# Shaping a nanobody against a tRNA 2-thiouridine-synthesizing protein

A surface of short helices, strands and loops, rich in small and uncharged polar residues, poses an awkward chemical problem. Its polar groups are already satisfied by water, so a binder must replace those hydrogen bonds while finding enough nonpolar surface to bury. Here that site belonged to the tRNA 2-thiouridine-synthesizing protein of Pseudoalteromonas ulvae, possibly a single domain of it. All structures and binding effects below were computed, and only experiments could confirm them.

Target: MTLHIISKTSQHVPLDKIKPIVSSNDTVLLIADACYDFARYQQINSQQLLLLAPDATARLSTDDLAQLNTITHSQWVELTLTHQQIISW

Starting nanobody: QVQLQESGGGLVQAGGSLRLSCAASGRTSSINQMGWFRQAPGTEREFVAAIYVDDGSTYYADSVKGRFTISIDKAKNTVYLQMNSLKPEDTAVYYCAAKDLASRRLGFIYWGQGTQVTVSS

Predicted complex (target, then binder):
């Protein structure tokens, strides 16, 4: 299980390179400006798509927040402990 | 499975206050957020407020900010919505809801049956 951390908008991160590397058992976490592009990153076939709550709250509407899975910093720490590999994009 | 049970709804005059409660039972260990939605007849269900179970941080719809407060008693698995300065437009069925990070489904996936809040002028 790999944790994929994406911090940039999709124009700076080529989805064609990411999609083949992400397994359906992997977790994708959006942080910082990547939160703006959650709809494009939903195309990635991962087990979970998560957003960091402070970053998502600062960038997204409450309607979008309610429809997404957002996590706290302490939950992000737990992810790093439970995943064998971490890839930043 | 998670079960959610709301209570505390009723009839109140404009300017008044009510406190709603929502008790969660079942497999609650993976619940990361609890919140409130509301629906008036002929409208879509709208978000009201949510709270993160682990650190107590909150977020609110603009229409209720400053008037409503969400809180949690983790020992009782119970979330509350304190509603102050109530207006006739707050009249709706209020639903408790929860997000479960162990589920593949996004967003709030567990729902209560709802409790009616009626604000008269």
């Amino acid at each position: 299980m790999t944790l994929h951390i994406i911090s940039k908008t999709s124009q700076h991160v080529p989805l064609d390179k990411i999609k083949p590397i992400v397994s359906s058992n992997d977790t994708v976490l959006l942080i910082a400006d990547a939160c703006y592009d959650f709809a494009r990153y939903q195309q990635i076939n991962s087990q979970q798509l998560l957003l960091l709550a402070p970053d998502a709250t600062a960038r997204l509407s409450t309607d979008d927040l309610a429809q997404l899975n957002t996590i706290t910093h302490s939950q992000w720490v737990e992810l790093t402990l439970t995943h064998q590999q971490i890839i930043s994009w | 499975q998670v079960q959610l049970q709301e209570s505390g709804g009723g009839l109140v005059q404009a300017g008044g206050s009510l406190r709603l409660s929502c008790a969660a039972s079942g497999r609650t260990s993976s619940i990361n957020q609890m919140g409130w939605f509301r629906q008036a007849p002929g409208t879509e269900r709208e978000f009201v407020a949510a709270i993160y179970v682990d650190d107590g941080s909150t977020y609110y719809a603009d229409s209720v900010k400053g008037r409503f407060t969400i809180s949690i008693d983790k020992a009782k698995n119970t979330v509350y919505l304190q509603m102050n300065s109530l207006k006739p437009e707050d009249t709706a069925v209020y639903y408790c809801a929860a997000k479960d990070l162990a589920s593949r489904r996004l967003g709030f996936i567990y729902w209560g049956q709802g409790t009616q809040v009626t604000v008269s002028s």

Numbering runs sequentially along each chain, without an antibody scheme. Residues belong to the nanobody unless assigned to the target. Each mutant was built on and compared with the template, the best design up to that point.

## 1. Asp54Ser/Tyr59Phe

In CDR2, Asp54 hydrogen-bonded to target Thr72 and Ser74, while Tyr59 lay against target Leu65. The pair was predicted to be very harmful, leaving no reliable binding pose. Serine's shorter reach and lack of charge may have cost hydrogen bonds, though the missing tyrosine hydroxyl could also have mattered.

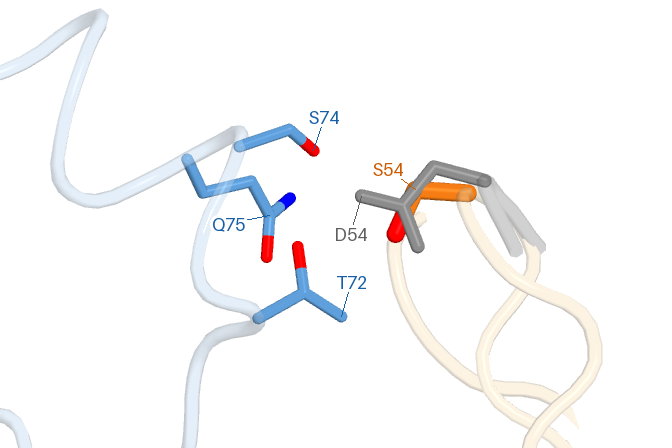
Asp54Ser near target Thr72, Ser74 and Gln75, with the old side chain gray, the new one orange and target residues blue. Each close-up shows one of several predicted models, with close polar atoms joined by dashes; the discussion ignores those that don't recur across predictions.

## 2. Tyr52His/Gly107Leu

Tyr52 in CDR2 rested on target Ala53, Thr70 and Thr72 and hydrogen-bonded to Thr70. The backbone of Gly107 in CDR3 bonded to target Asn69. These mutations were predicted to destabilize the complex severely, and its geometry became uncertain. Histidine may have fallen short of the threonine, or leucine may have crowded a close backbone approach.

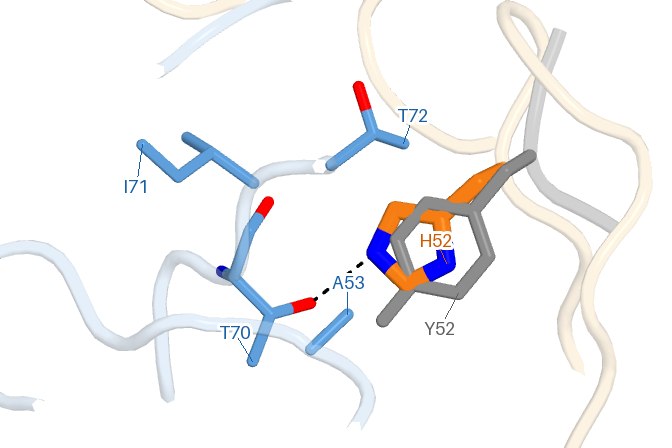
Tyr52His beside target Ala53, Thr70, Ile71 and Thr72.

## 3. Tyr52Phe/Lys99Val

This mutant removed the hydroxyl from Tyr52, the partner of target Thr70, and shortened Lys99 in CDR3, which bonded to the backbone of target Leu65 and Leu68 and touched Ala66. A strongly harmful effect was predicted, with no dependable placement. Neither new side chain can donate a hydrogen bond, a plausible cause.

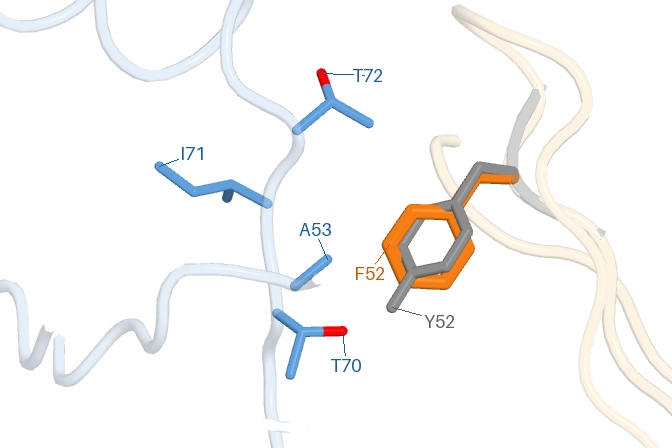
Tyr52Phe with target Ala53, Thr70, Ile71 and Thr72.

## 4. Asp55Asn/Leu106Ser/Ile109Leu

Asp55 in CDR2 leaned on target Thr72. In CDR3, Leu106 touched target Asn69, and Ile109 had no lasting contact. The combination was predicted to stabilize the complex and became the template.

Asn55 still met Thr72, Leu109 stayed out of contact, and Ser106 formed a hydrogen bond to the backbone of target Gln67. Elsewhere, Tyr59 gained contact with target Thr62, and Lys99 bonded to the backbone of target Ala66. A small hydroxyl may have suited this polar edge better than leucine, but no mutation was tested alone.

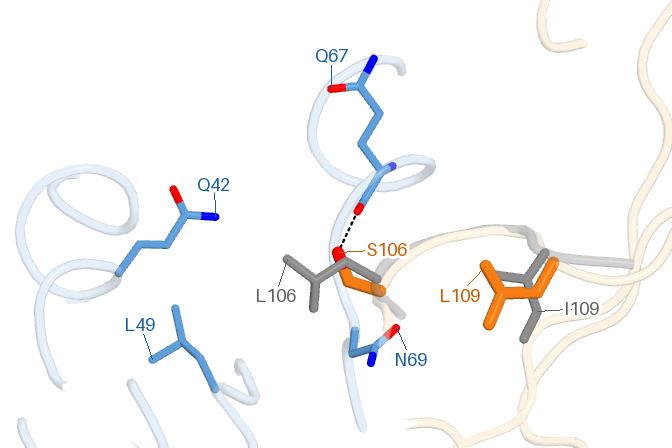
Leu106Ser and Ile109Leu with target Gln42, Leu49, Gln67 and Asn69.

## 5. Asp54Trp/Gly107Arg

Large side chains replaced Asp54, which touched and bonded to target Thr72, and Gly107, the backbone partner of target Asn69. The mutant was predicted to be highly destabilizing and could not be placed with confidence. Either position may have lacked room for the added bulk.

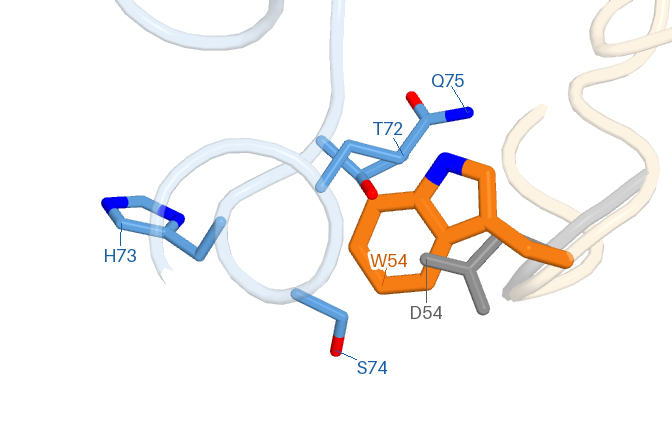
Asp54Trp near target Thr72, His73, Ser74 and Gln75.

## 6. Tyr52His/Asp54Ser/Phe108Gly

Tyr52 and Asp54 bonded to target Thr70 and Thr72, respectively, and Phe108 in CDR3 covered target Ala66. Changing all three was predicted to do great harm, and no clear pose emerged. Every replacement was smaller, so packing and hydrogen bonds were probably lost together.

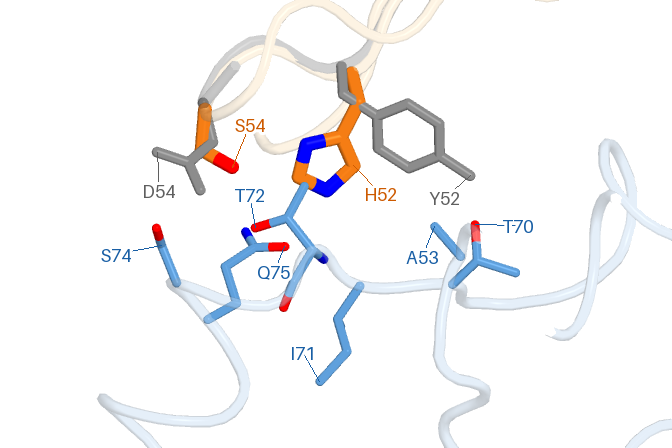
Tyr52His and Asp54Ser along target Ala53, Thr70, Ile71, Thr72, Ser74 and Gln75.

## 7. Asp54Glu/Phe108Ser

Asp54, bonded to target Thr72, grew by one methylene, while Phe108 gave up the ring over target Ala66. The prediction was sharp destabilization, with the binding mode unresolved. Glutamate kept the charge but may have misplaced it, and serine offered little cover for an alanine methyl group.

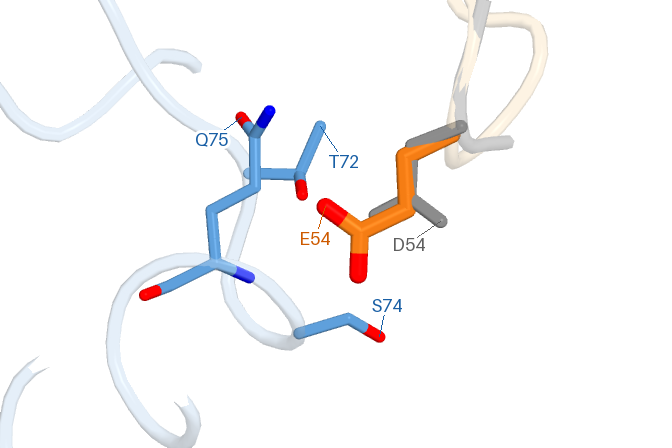
Asp54Glu beside target Thr72, Ser74 and Gln75.

## 8. Arg105Tyr/Gly107Glu/Phe108Glu

In CDR3, Arg105 grazed target Asn69, Gly107 bonded to it, and Phe108 lay on target Ala66. This set was predicted to be very harmful and gave no trustworthy arrangement. Two adjacent carboxylates would probably be costly to strip of water against this uncharged patch.

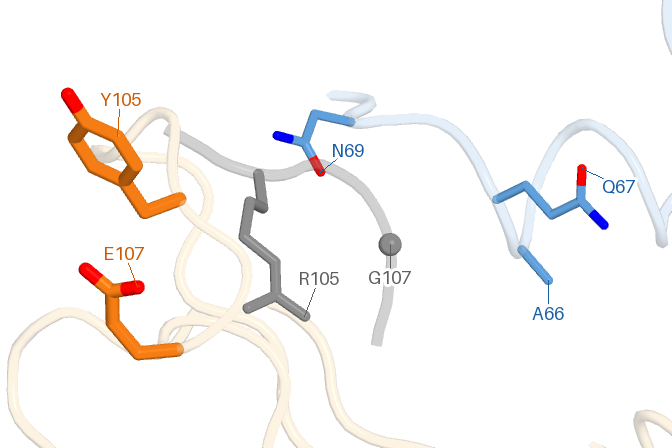
Gly107Glu and Arg105Tyr near target Ala66, Gln67 and Asn69.

## 9. Tyr52Phe/Asn55Leu/Arg105Ser

Tyr52 bonded to target Thr70, Asn55 touched target Thr72, and Arg105 brushed target Asn69. Their replacement was predicted to destabilize the complex greatly, leaving the nanobody's position in doubt. As in mutant 3, the lost tyrosine hydroxyl was a suspect, although the accompanying mutations prevented a firm assignment.

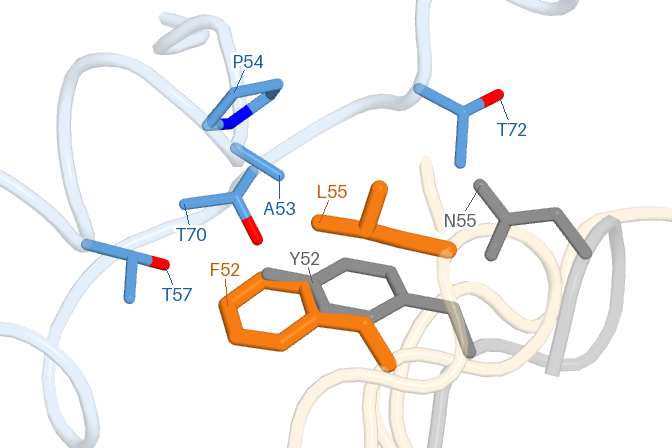
Tyr52Phe and Asn55Leu with target Ala53, Pro54, Thr57, Thr70 and Thr72.

## 10. Asp54Ser/Lys99Asn/Phe108Tyr

Asp54 bonded to target Thr72, Lys99 reached the backbone of target Leu65, Ala66 and Leu68, and Phe108 rested on that alanine. The mutant was predicted to be severely harmful, without a settled pose. Lysine's long arm can carry a positive charge to carbonyls at a helix end, which short, neutral asparagine probably could not reproduce.

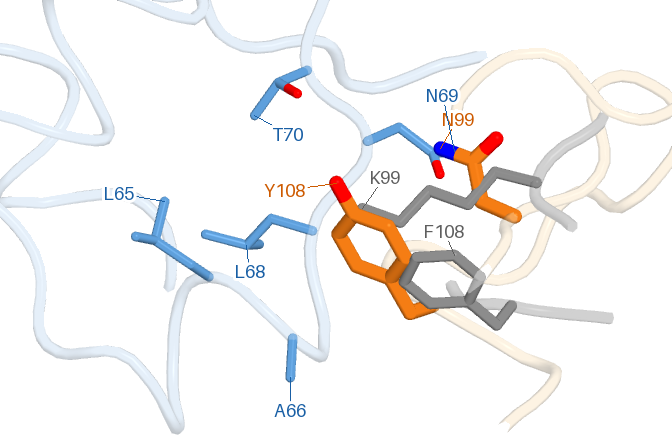
Lys99Asn and Phe108Tyr near target Leu65, Ala66, Leu68, Asn69 and Thr70.

## 11. Met34Val/Asn55Asp

Met34 in CDR1 made no persistent target contact, and Asn55, which touched target Thr72, reverted to aspartate. This pair was predicted to be helpful and was carried forward as the template.

Val34 remained out of contact and Asp55 still touched Thr72. Phe108 gained a backbone-to-backbone hydrogen bond with target Ala66, and Tyr59 shifted from target Thr62 to Thr57. Gln33 lost its bond to target Thr70, and framework Phe47 left target Ala66. The mutated residues' own contacts did not explain the gain; valine may have subtly repositioned the loops.

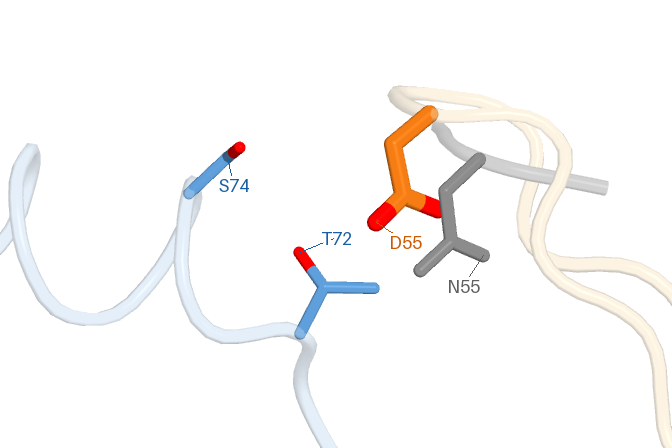
Asn55Asp beside target Thr72 and Ser74.

## 12. Asn32Gln/Lys99Leu

Asn32 in CDR1 bonded to target Gln75 and the backbone of target Thr70, while Lys99 bonded to the backbone of target Leu65 and Leu68. The mutations were predicted to be strongly destabilizing, and no credible pose remained. Glutamine may have overshot its partners, and leucine had no donor for the carbonyls.

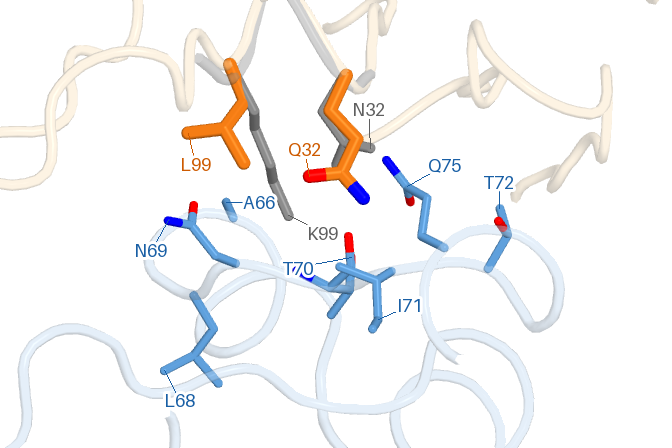
Lys99Leu and Asn32Gln along target Ala66, Leu68, Asn69, Thr70, Ile71, Thr72 and Gln75.

## 13. Leu101Asp/Arg105His/Phe108Asp

Leu101 in CDR3 bonded through its backbone to target Gln48 and lay against target Asn69, which Arg105 only skimmed. Phe108 covered and bonded to target Ala66. The predicted effect was very harmful, with the interface left undefined. Trading two hydrophobic side chains for charges probably sacrificed the packing that sheltered their backbone bonds.

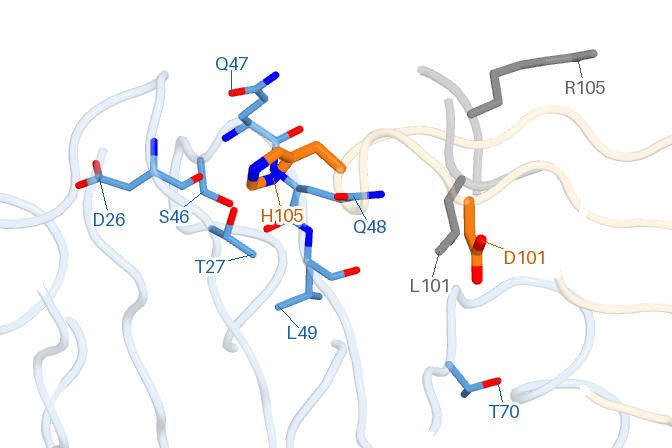
Leu101Asp and Arg105His near target Asp26, Thr27, Ser46, Gln47, Gln48, Leu49 and Thr70.

## 14. Gln33Arg/Ser57Ala/Leu101Phe

Gln33 and Ser57 made only glancing contact with target Thr70 and Thr72, respectively, whereas Leu101 engaged target Gln48 and Asn69. Marked destabilization was predicted, and the mutant found no convincing orientation. A rigid ring may have fitted leucine's space poorly, or arginine may have intruded on the interface.

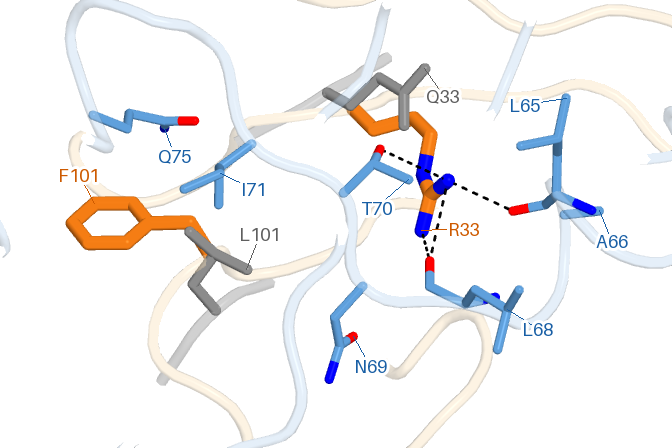
Leu101Phe and Gln33Arg with target Leu65, Ala66, Leu68, Asn69, Thr70, Ile71 and Gln75.

## 15. Asn32Ile/Gln33Val/Phe108Tyr

Asn32 bridged target Thr70 and Gln75, Gln33 lightly met that threonine, and Phe108 sat on target Ala66. The trio was predicted to be highly harmful, yielding no reliable model of the complex. Isoleucine could not make asparagine's side-chain bonds, and tyrosine's hydroxyl may have lacked a partner.

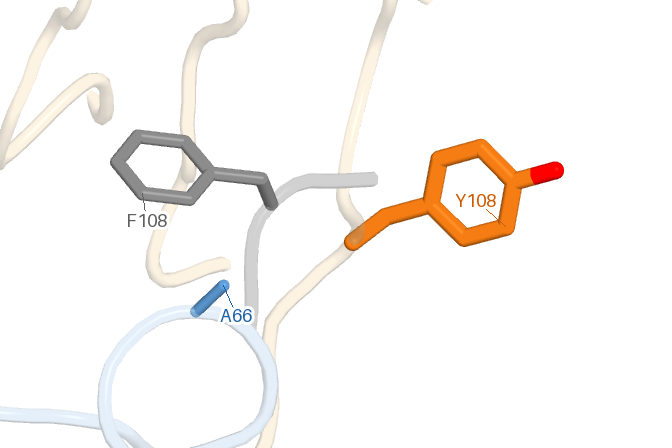
Phe108Tyr beside target Ala66.

## 16. Tyr52Met/Leu101Ser/Gly107Leu

Tyr52 spanned target Ala53, Thr70 and Thr72, Leu101 met target Gln48 and Asn69, and Gly107 bonded to that asparagine. These changes were predicted to destabilize the complex heavily, and the pose was indeterminate. Lost packing at positions 52 and 101 and crowding at 107 could each have contributed.

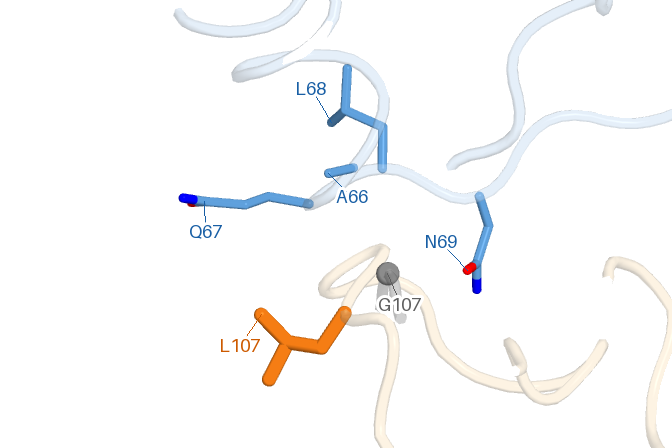
Gly107Leu near target Ala66, Gln67, Leu68 and Asn69.

## What the target wants

Mutant 11 was the best design, differing from the start by Met34Val/Leu106Ser/Ile109Leu. It was predicted to be far more favorable than the starting nanobody, though its modelled interface was only moderately certain.

Final nanobody: QVQLQESGGGLVQAGGSLRLSCAASGRTSSINQVGWFRQAPGTEREFVAAIYVDDGSTYYADSVKGRFTISIDKAKNTVYLQMNSLKPEDTAVYYCAAKDLASRRSGFLYWGQGTQVTVSS

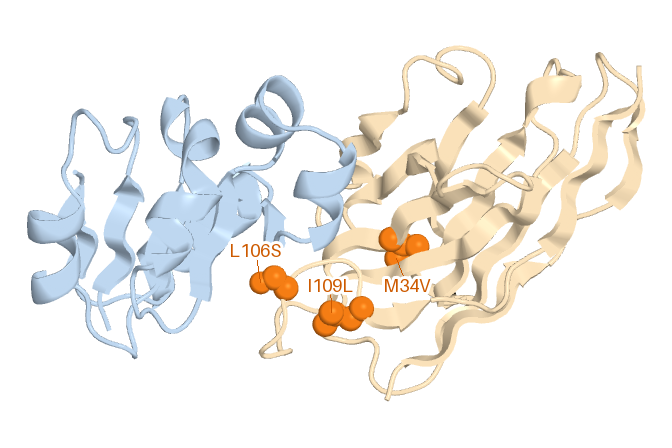
The final complex, with the target pale blue, the nanobody pale orange and side chains that differ from the start as orange spheres.

The predictions favored closely matched hydrogen-bond partners along the target from Leu65 to Gln75. Asn32 supplied a short amide for target Thr70 and Gln75, Tyr52 a ring and hydroxyl for target Thr70, and Asp54 a short carboxylate for target Thr72. Lys99 offered a long cationic donor to the target backbone, and Gly107 approached target Asn69 with no side chain in the way.

Hydrophobic support came from Leu101 on target Asn69, Phe108 and framework Phe37 on target Ala66, Phe47 on target Thr62, and Tyr59 on target Thr57. The predictions left room for change at the margins: aspartate or asparagine at 55, serine at 106 (finally resting on target Leu68), and aliphatic swaps at the noncontacting positions 34 and 109.

They disfavored bulk at 107, acids at 101 or 108, and even conservative replacements at 32, 52, 54, 99 and 108. Because mutations always came in groups, these preferences remain inferences about each position.